A helical minibinder against endoribonuclease YbeY

The surface covered by the binder ran across several β-strands of an alphaproteobacterial endoribonuclease YbeY and onto neighbouring helices and loops, mixing hydrophobic patches with charged side chains. The 83-residue minibinder lay against it mainly through its second helix. All structures and binding changes described here were computed, not measured.

Target sequence: MTDIRGGEITVIVDIVCSAWREVGPDLEEVVRAAARTAAVEAGVALPAVAELGVRLCDDAEILVLNRSWRDRDAATNVLAFALNDTVAPGDLMLGDVVVAYETCAAEAKAQQKTLSDHLSHMVVHGTLHLLGFDHQDDDQAEAMEDLERTVLTRLGVADPYLGDEAA

Starting binder sequence: SADEGLPPEERMKNIVKRIGELEEEIEKLEAQVKEIFEDMAKDDDGDEEREEKRKQRLHLRIVIYLNKAMIKKLTKEYERLLQ

Predicted complex (target, then binder):
């Protein structure tokens, strides 16, 4: 089995909510860079062809998906659907990340960050979930946050967790 | 729901039937995703055609996730009626 580095994964970007285009003309590259960088830093061995999708949608669509999968918190900005489907020898479909515009835009505004930076964080977070990372307990959460910081630093995105400490 | 007013046993039968229908639809959608993937493996598409096929596959997967979410919801209702 031939392994690849995460920078070679195929990232499918589907923009179904046109408001996302406020990020700018490089919206798709922002998403692709976030997903690929997360996969590289995660260090997970992938088969020669690996793919994931990112769907940029609205709150209405993600609400339908979220109501059925998990109901603990009503508001959600991102969902990850891990498939890990071997569609052919050496071809892996990792799954999909779905990101909701209105919730993410409100969060970015409230946290005084650009929508582009917040989107990068959401895509990184979702991609790490597709790769098997989790935040169910305090140790896992800290490890995942540390990895997210590493990825976002490489992307030139400010640390999203700085607001949790006195500056 | 549309099933309110039916006896629990009949509601449970309707749930099982609906889950079966959703499972059959998922199987058909998964076959479509695979067919598009195999079609893309042929080296005769231009860049725009490949991109459109990638988005078609993603769209089909979202429909699959919605159907799976509905199955999960129906399963919870079935278990509630069982008690």
């Amino acid at each position: 089995m031939t392994d690849i580095r995460g920078g070679e994964i195929t990232v499918i970007v589907d923009i179904v909510c046109s408001a996302w285009r406020e990020v700018g003309p490089d919206l798709e590259e922002v998403v692709r860079a976030a997903a690929r960088t997360a996969a590289v830093e995660a260090g997970v061995a992938l088969p020669a062809v690996a793919e994931l999708g990112v769907r940029l949608c609205d709150d209405a669509e993600i609400l339908v998906l979220n109501r059925s999968w998990r109901d603990r918190d009503a508001a959600t900005n991102v969902l990850a659907f891990a498939l890990n489907d071997t569609v052919a020898p050496g071809d892996l479909m990792l799954g999909d990340v779905v990101v909701a515009y209105e919730t993410c835009a409100a969060e970015a505004k409230a946290q005084q960050k650009t929508l582009s930076d917040h989107l990068s964080h959401m895509v990184v977070h979702g991609t790490l979930h597709l790769l098997g990372f989790d935040h169910q307990d305090d140790d896992q959460a800290e490890a995942m946050e540390d990895l997210e910081r590493t990825v976002l630093t490489r992307l030139g995105v400010a640390d999203p967790y700085l607001g949790d400490e006195a500056a | 729901s549309a099933d309110e007013g039916l006896p629990p046993e009949e509601r449970m039968k309707n749930i099982v039937k609906r889950i079966g229908e959703l499972e059959e639809e998922i199987e058909k959608l998964e076959a479509q995703v695979k067919e598009i993937f195999e079609d893309m493996a042929k080296d005769d598409d231009g860049d725009e055609e490949r991109e459109e096929k990638r988005k078609q596959r993603l769209h089909l997967r979202i429909v699959i996730y919605l159907n799976k979410a509905m199955i999960k919801k129906l399963t919870k209702e079935y278990e509630r009626l069982l008690q």

Each round applied its swaps to the best design so far, and they were carried forward only if the prediction improved.

Round 1. The predicted interface after E51Q+A69E was far less stable. Binder Glu51 had formed a salt bridge with target Arg32, close to the like-charged Glu28, while binder Ala69 had rested on target Ser68 and made a backbone hydrogen bond to it. The variant could not be placed reliably, so a lost charge pair and crowding at position 69 were only possible explanations.

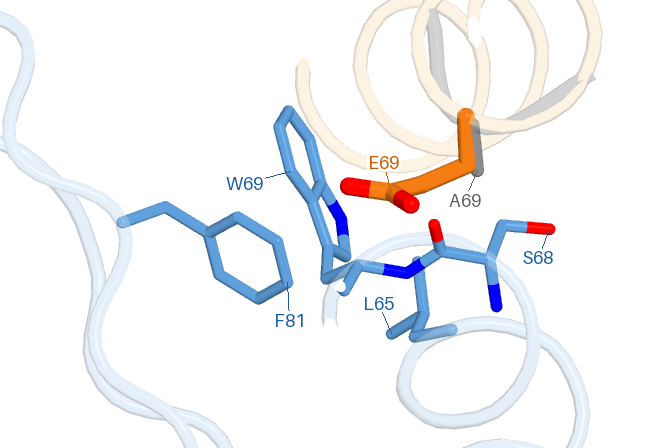
A69E overlaid on the earlier pose near target Leu65, Ser68 and Trp69, with the old side chain gray, the new one orange and target residues blue. Dashes in these pictures mark polar contacts in a single prediction; only those that persist from model to model count as bonds in the text.

Round 2. Here R57K+Y65A sharply lowered predicted binding. Binder Arg57 had paired with target Glu51, and binder Tyr65 had lain against target Phe81, Leu83 and Asp96, hydrogen bonding to the last. No dependable binding mode emerged, perhaps because alanine offered neither a ring nor a hydroxyl.

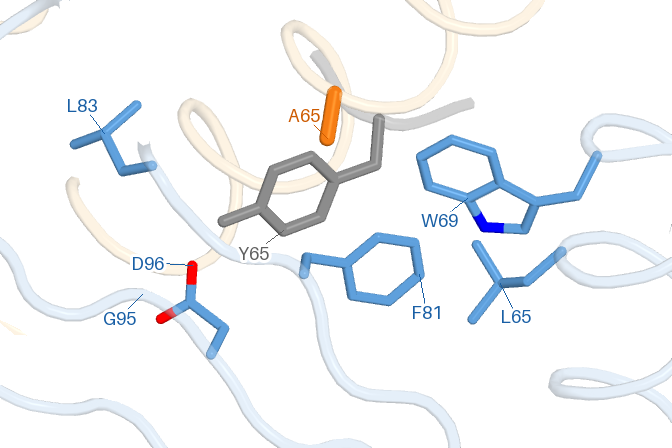
Y65A beside target Phe81, Leu83 and Asp96.

Round 3. In a word, the prediction for R57K+Y65R was worse. Binder Lys57 lost the bridge to target Glu51, while binder Arg65 kept contact with target Phe81 and formed a salt bridge with Asp96, but missed Leu83. Since round 2 shared R57K, the milder loss suggested that a long, positive side chain replaced tyrosine better than alanine did.

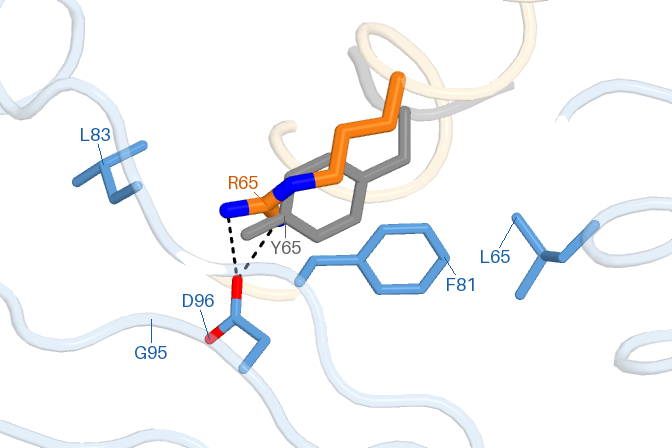
Y65R beside target Phe81, Leu83 and Asp96.

Round 4. The L58I+A69L variant was predicted to be much less able to bind. Binder Ile58 stayed on target Gly53 and Arg55 but exchanged Asp14 for Ile12, and binder Leu69 met target Trp69 in place of Ser68. The salt bridge to target Arg32 also disappeared. Altered branching or added bulk may have disturbed the seating of the helix.

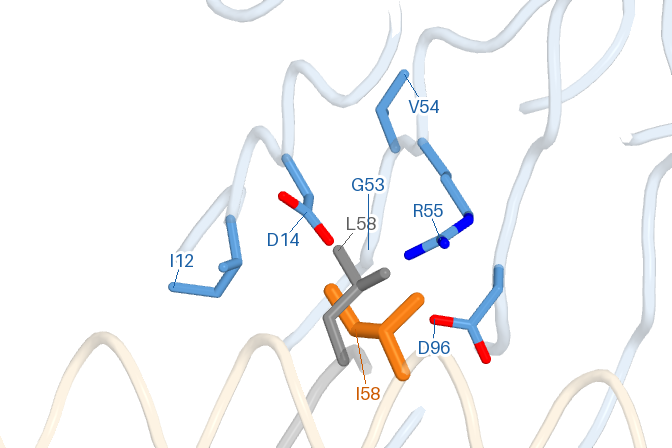
L58I among target Ile12, Asp14, Gly53 and Arg55.

Round 5. After E51Y+I62V the modelled interface was more stable, and both swaps were kept. Binder Tyr51 leaned on target Ile12 and hydrogen bonded to Arg32 and the backbone of Val13, replacing a negative charge near target Glu28. Binder Val62 touched target Arg55, as isoleucine had. Added packing and relief of repulsion made tyrosine the likelier contributor, although neither swap was tested alone.

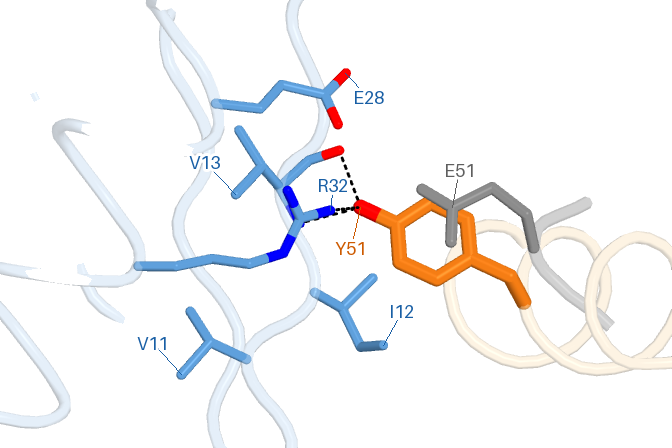
E51Y among target Ile12, Val13, Glu28 and Arg32.

Round 6. F37S+K73Y raised computed binding and gave the best design so far. Binder Phe37, on the first helix, had touched target Val87, Ala88 and Asp91, and binder Lys73 had sat near target Arg67. Neither replacement made a persistent contact. Removing the repulsion between lysine and arginine may have helped, but the contacts suggested no benefit from serine.

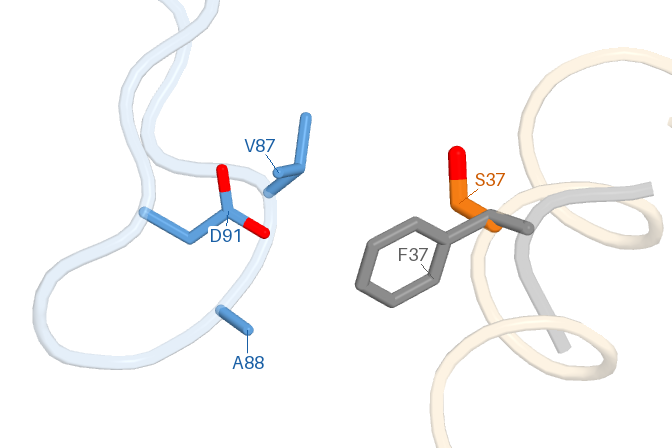
F37S near target Val87, Ala88 and Asp91.

Round 7. The computed verdict on K55L+Y65A was worse. Binder Leu55 kept the contact with target Ile12 and added Asp14, but binder Ala65 gave up target Phe81 and Asp96 and only grazed Leu65. As in round 2, the missing tyrosine was a plausible cause.

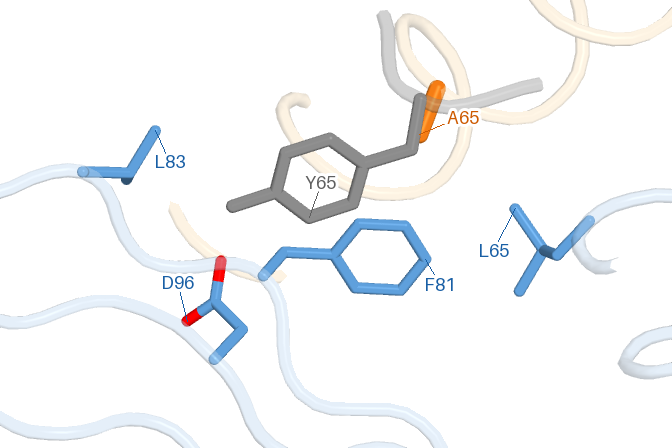
Y65A with target Leu65, Phe81 and Asp96.

Round 8. R57L+A69Q was expected to leave the binder far less able to bind. Binder Leu57 had no charge to pair with target Glu51, while binder Gln69 touched target Leu65, as alanine by then did. The binder shifted, and its Tyr65 parted from target Asp96, suggesting that the damage spread beyond the swapped positions.

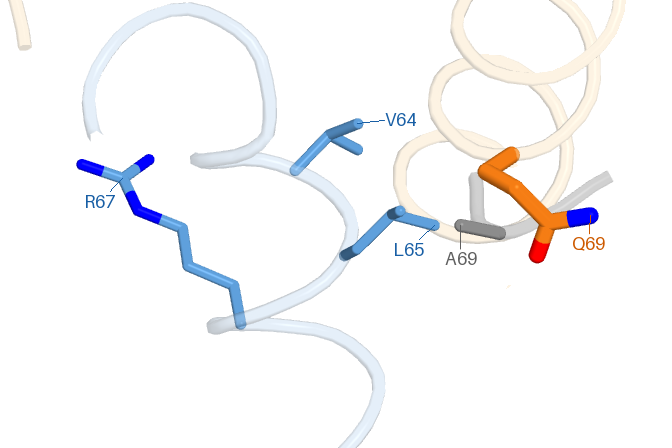
A69Q near target Val64, Leu65 and Arg67.

Round 9. The interface after Y65F+K72F was modelled as much less stable. Binder Phe65 still met target Phe81 but, lacking a hydroxyl, lost the hydrogen bond to Asp96. Binder Phe72 lay against target Arg67, which lysine had only brushed. A ring alone thus seemed insufficient at position 65, though K72F could have shared the blame.

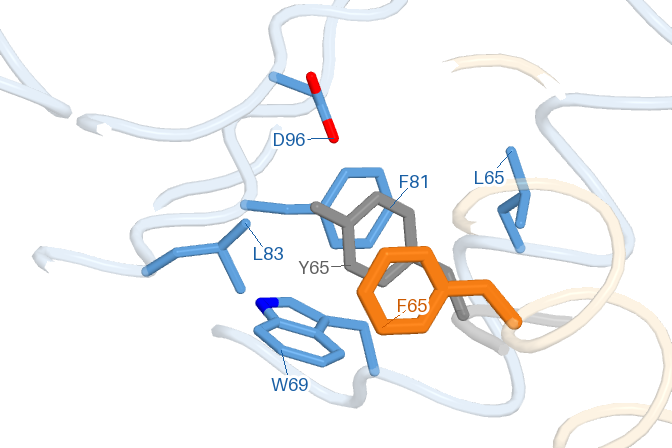
Y65F beside target Phe81, Leu83 and Asp96.

Round 10. Here Y51E+Y73K, which restored two starting residues, lowered predicted binding. Binder position 51 lost its packing on target Ile12 and its hydrogen bonds to Val13 and Arg32, and like charges returned beside target Glu28 and Arg67. This supported the two tyrosines as a pair without separating their contributions.

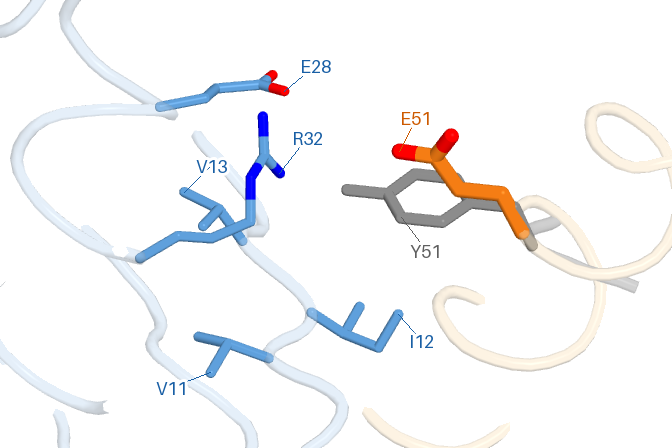
Y51E among target Ile12, Val13, Glu28 and Arg32.

Round 11. Put briefly, R57F+L66A was predicted to be worse. Binder Phe57 traded the salt bridge with target Glu51 for contact with Val87, and binder Ala66 scarcely reached target Val64 and Leu65, which leucine had covered. The new hydrophobic contacts, including one between binder Val62 and target Leu65, apparently did not repay those losses.

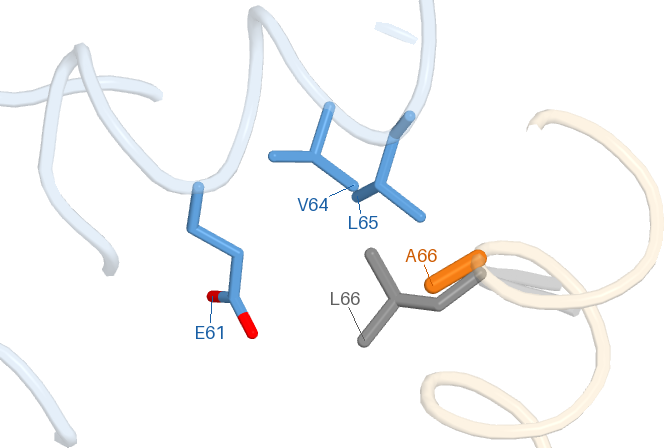
L66A facing target Glu61, Val64 and Leu65.

Round 12. The K55R+L58A variant was expected to be less able to bind. Binder Arg55 touched target Ile12 as lysine had. Binder Leu58, however, had nestled among target Ile12, Asp14, Gly53 and Asp96, whereas alanine only skimmed Ile12 and Asp96. The lost packing probably outweighed a new salt bridge from binder Arg61 to target Glu51.

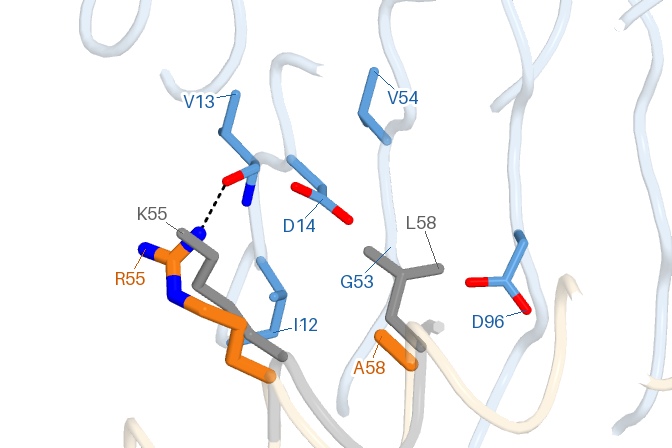
K55R+L58A over target Ile12, Asp14, Gly53 and Asp96.

Round 13. The computed interface after H59Y+K72M was less stable. Binder Tyr59 lost histidine's faint contact with target Arg55, and binder Met72 settled on target Trp69, whereas lysine had grazed Arg67. These small changes did not explain the result.

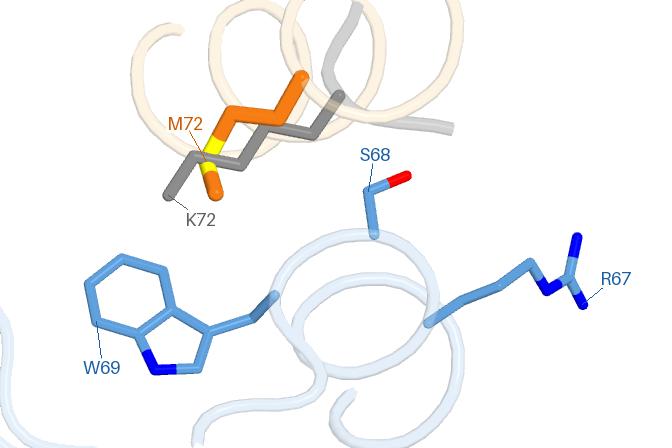
K72M near target Arg67, Ser68 and Trp69.

Round 14. V63K+L66K raised predicted binding, and both swaps were carried forward. Binder Lys66 preserved leucine's contacts with target Val64 and Leu65 and added a salt bridge to Glu61, despite the nearby positive charge of target Arg55. Its hydrocarbon stem and charged tip appeared to suit this mixed patch. Binder position 63 made no lasting contact before or after, though an indirect effect remained possible. Further along, binder Met70 reached target Arg67, and binder Lys76 hydrogen bonded to the backbone of target Ser68.

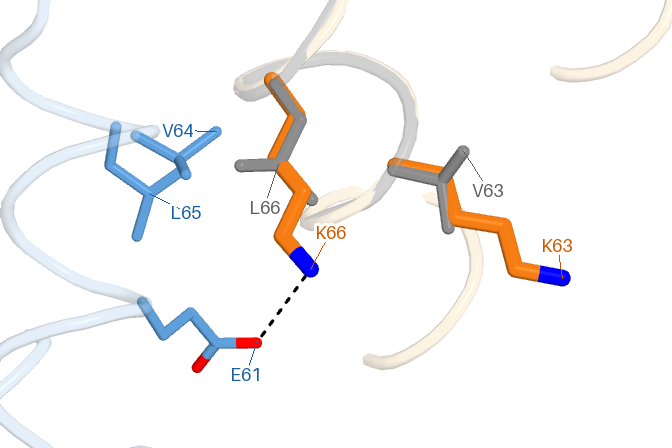
V63K+L66K with target Glu61, Val64 and Leu65.

Round 15. In a word, the modelled outcome of Y65Q+K66R was worse. Binder Arg66 retained the contacts with target Glu61, Val64 and Leu65, whereas binder Gln65 kept target Phe81 but lost Asp96. Replacing tyrosine again seemed the more costly change.

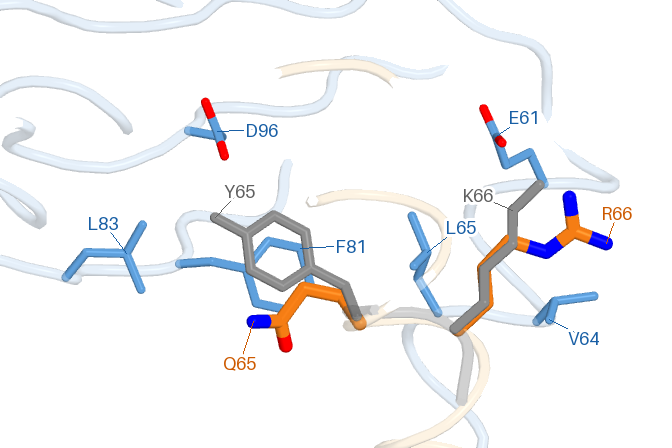
Y65Q+K66R with target Glu61, Val64, Leu65, Phe81 and Asp96.

Round 16. S37R+K55I was predicted to leave the binder much less able to bind. Binder Arg37, like serine, hardly reached target Val87. Binder Ile55 met target Arg55 instead of Ile12 and Asp14, and distant contacts with target Arg67 and Ser68 vanished. A β-branched residue may have unsettled the helix, but its effect was not isolated.

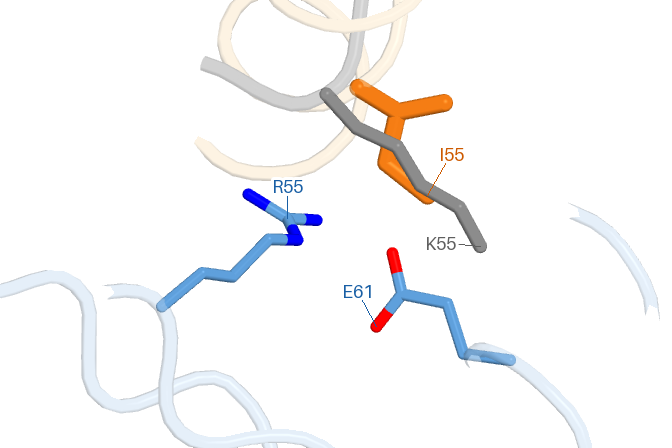
K55I near target Arg55 and Glu61, with the old binder overlaid on the new pose.

The best design overall came from round 14 and carried F37S+E51Y+I62V+V63K+L66K+K73Y. Its interface was modelled with confidence, and its predicted binding was far better than that of the starting design.

Final binder sequence: SADEGLPPEERMKNIVKRIGELEEEIEKLEAQVKEISEDMAKDDDGDEERYEKRKQRLHLRVKIYKNKAMIKYLTKEYERLLQ

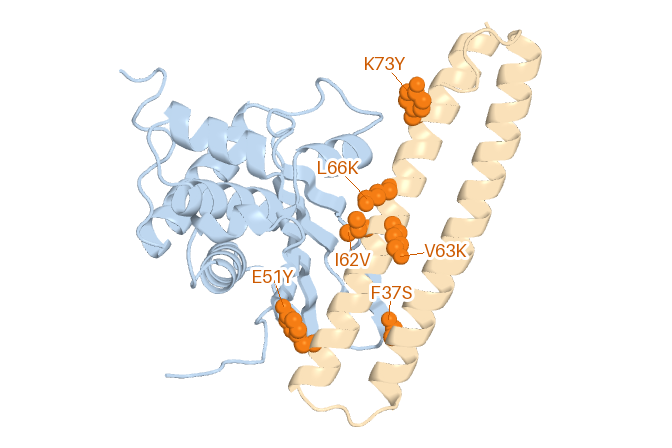
The final complex, with the target pale blue, the binder pale orange and side chains that differ from the start as orange spheres.

Overall, the predictions favoured a helix whose side chains combined packing with a polar partner. These were tyrosine at binder position 51 for target Ile12, Val13 and Arg32, tyrosine at 65 for target Phe81 and Asp96, and lysine at 66 for target Glu61, Val64 and Leu65. Binder Lys55 and Leu58 covered target Ile12 and Asp14, while binder Arg54 and Arg57 paired with target Glu51, and binder Arg61 with target Asp96. Designs fared worse in the predictions when they replaced binder Lys55, Arg57, Leu58, Tyr65 or Lys72, enlarged Ala69, trimmed position 66 to alanine, or restored like charges beside target Glu28 and Arg67. Because the swaps came in pairs, each preference remained an inference.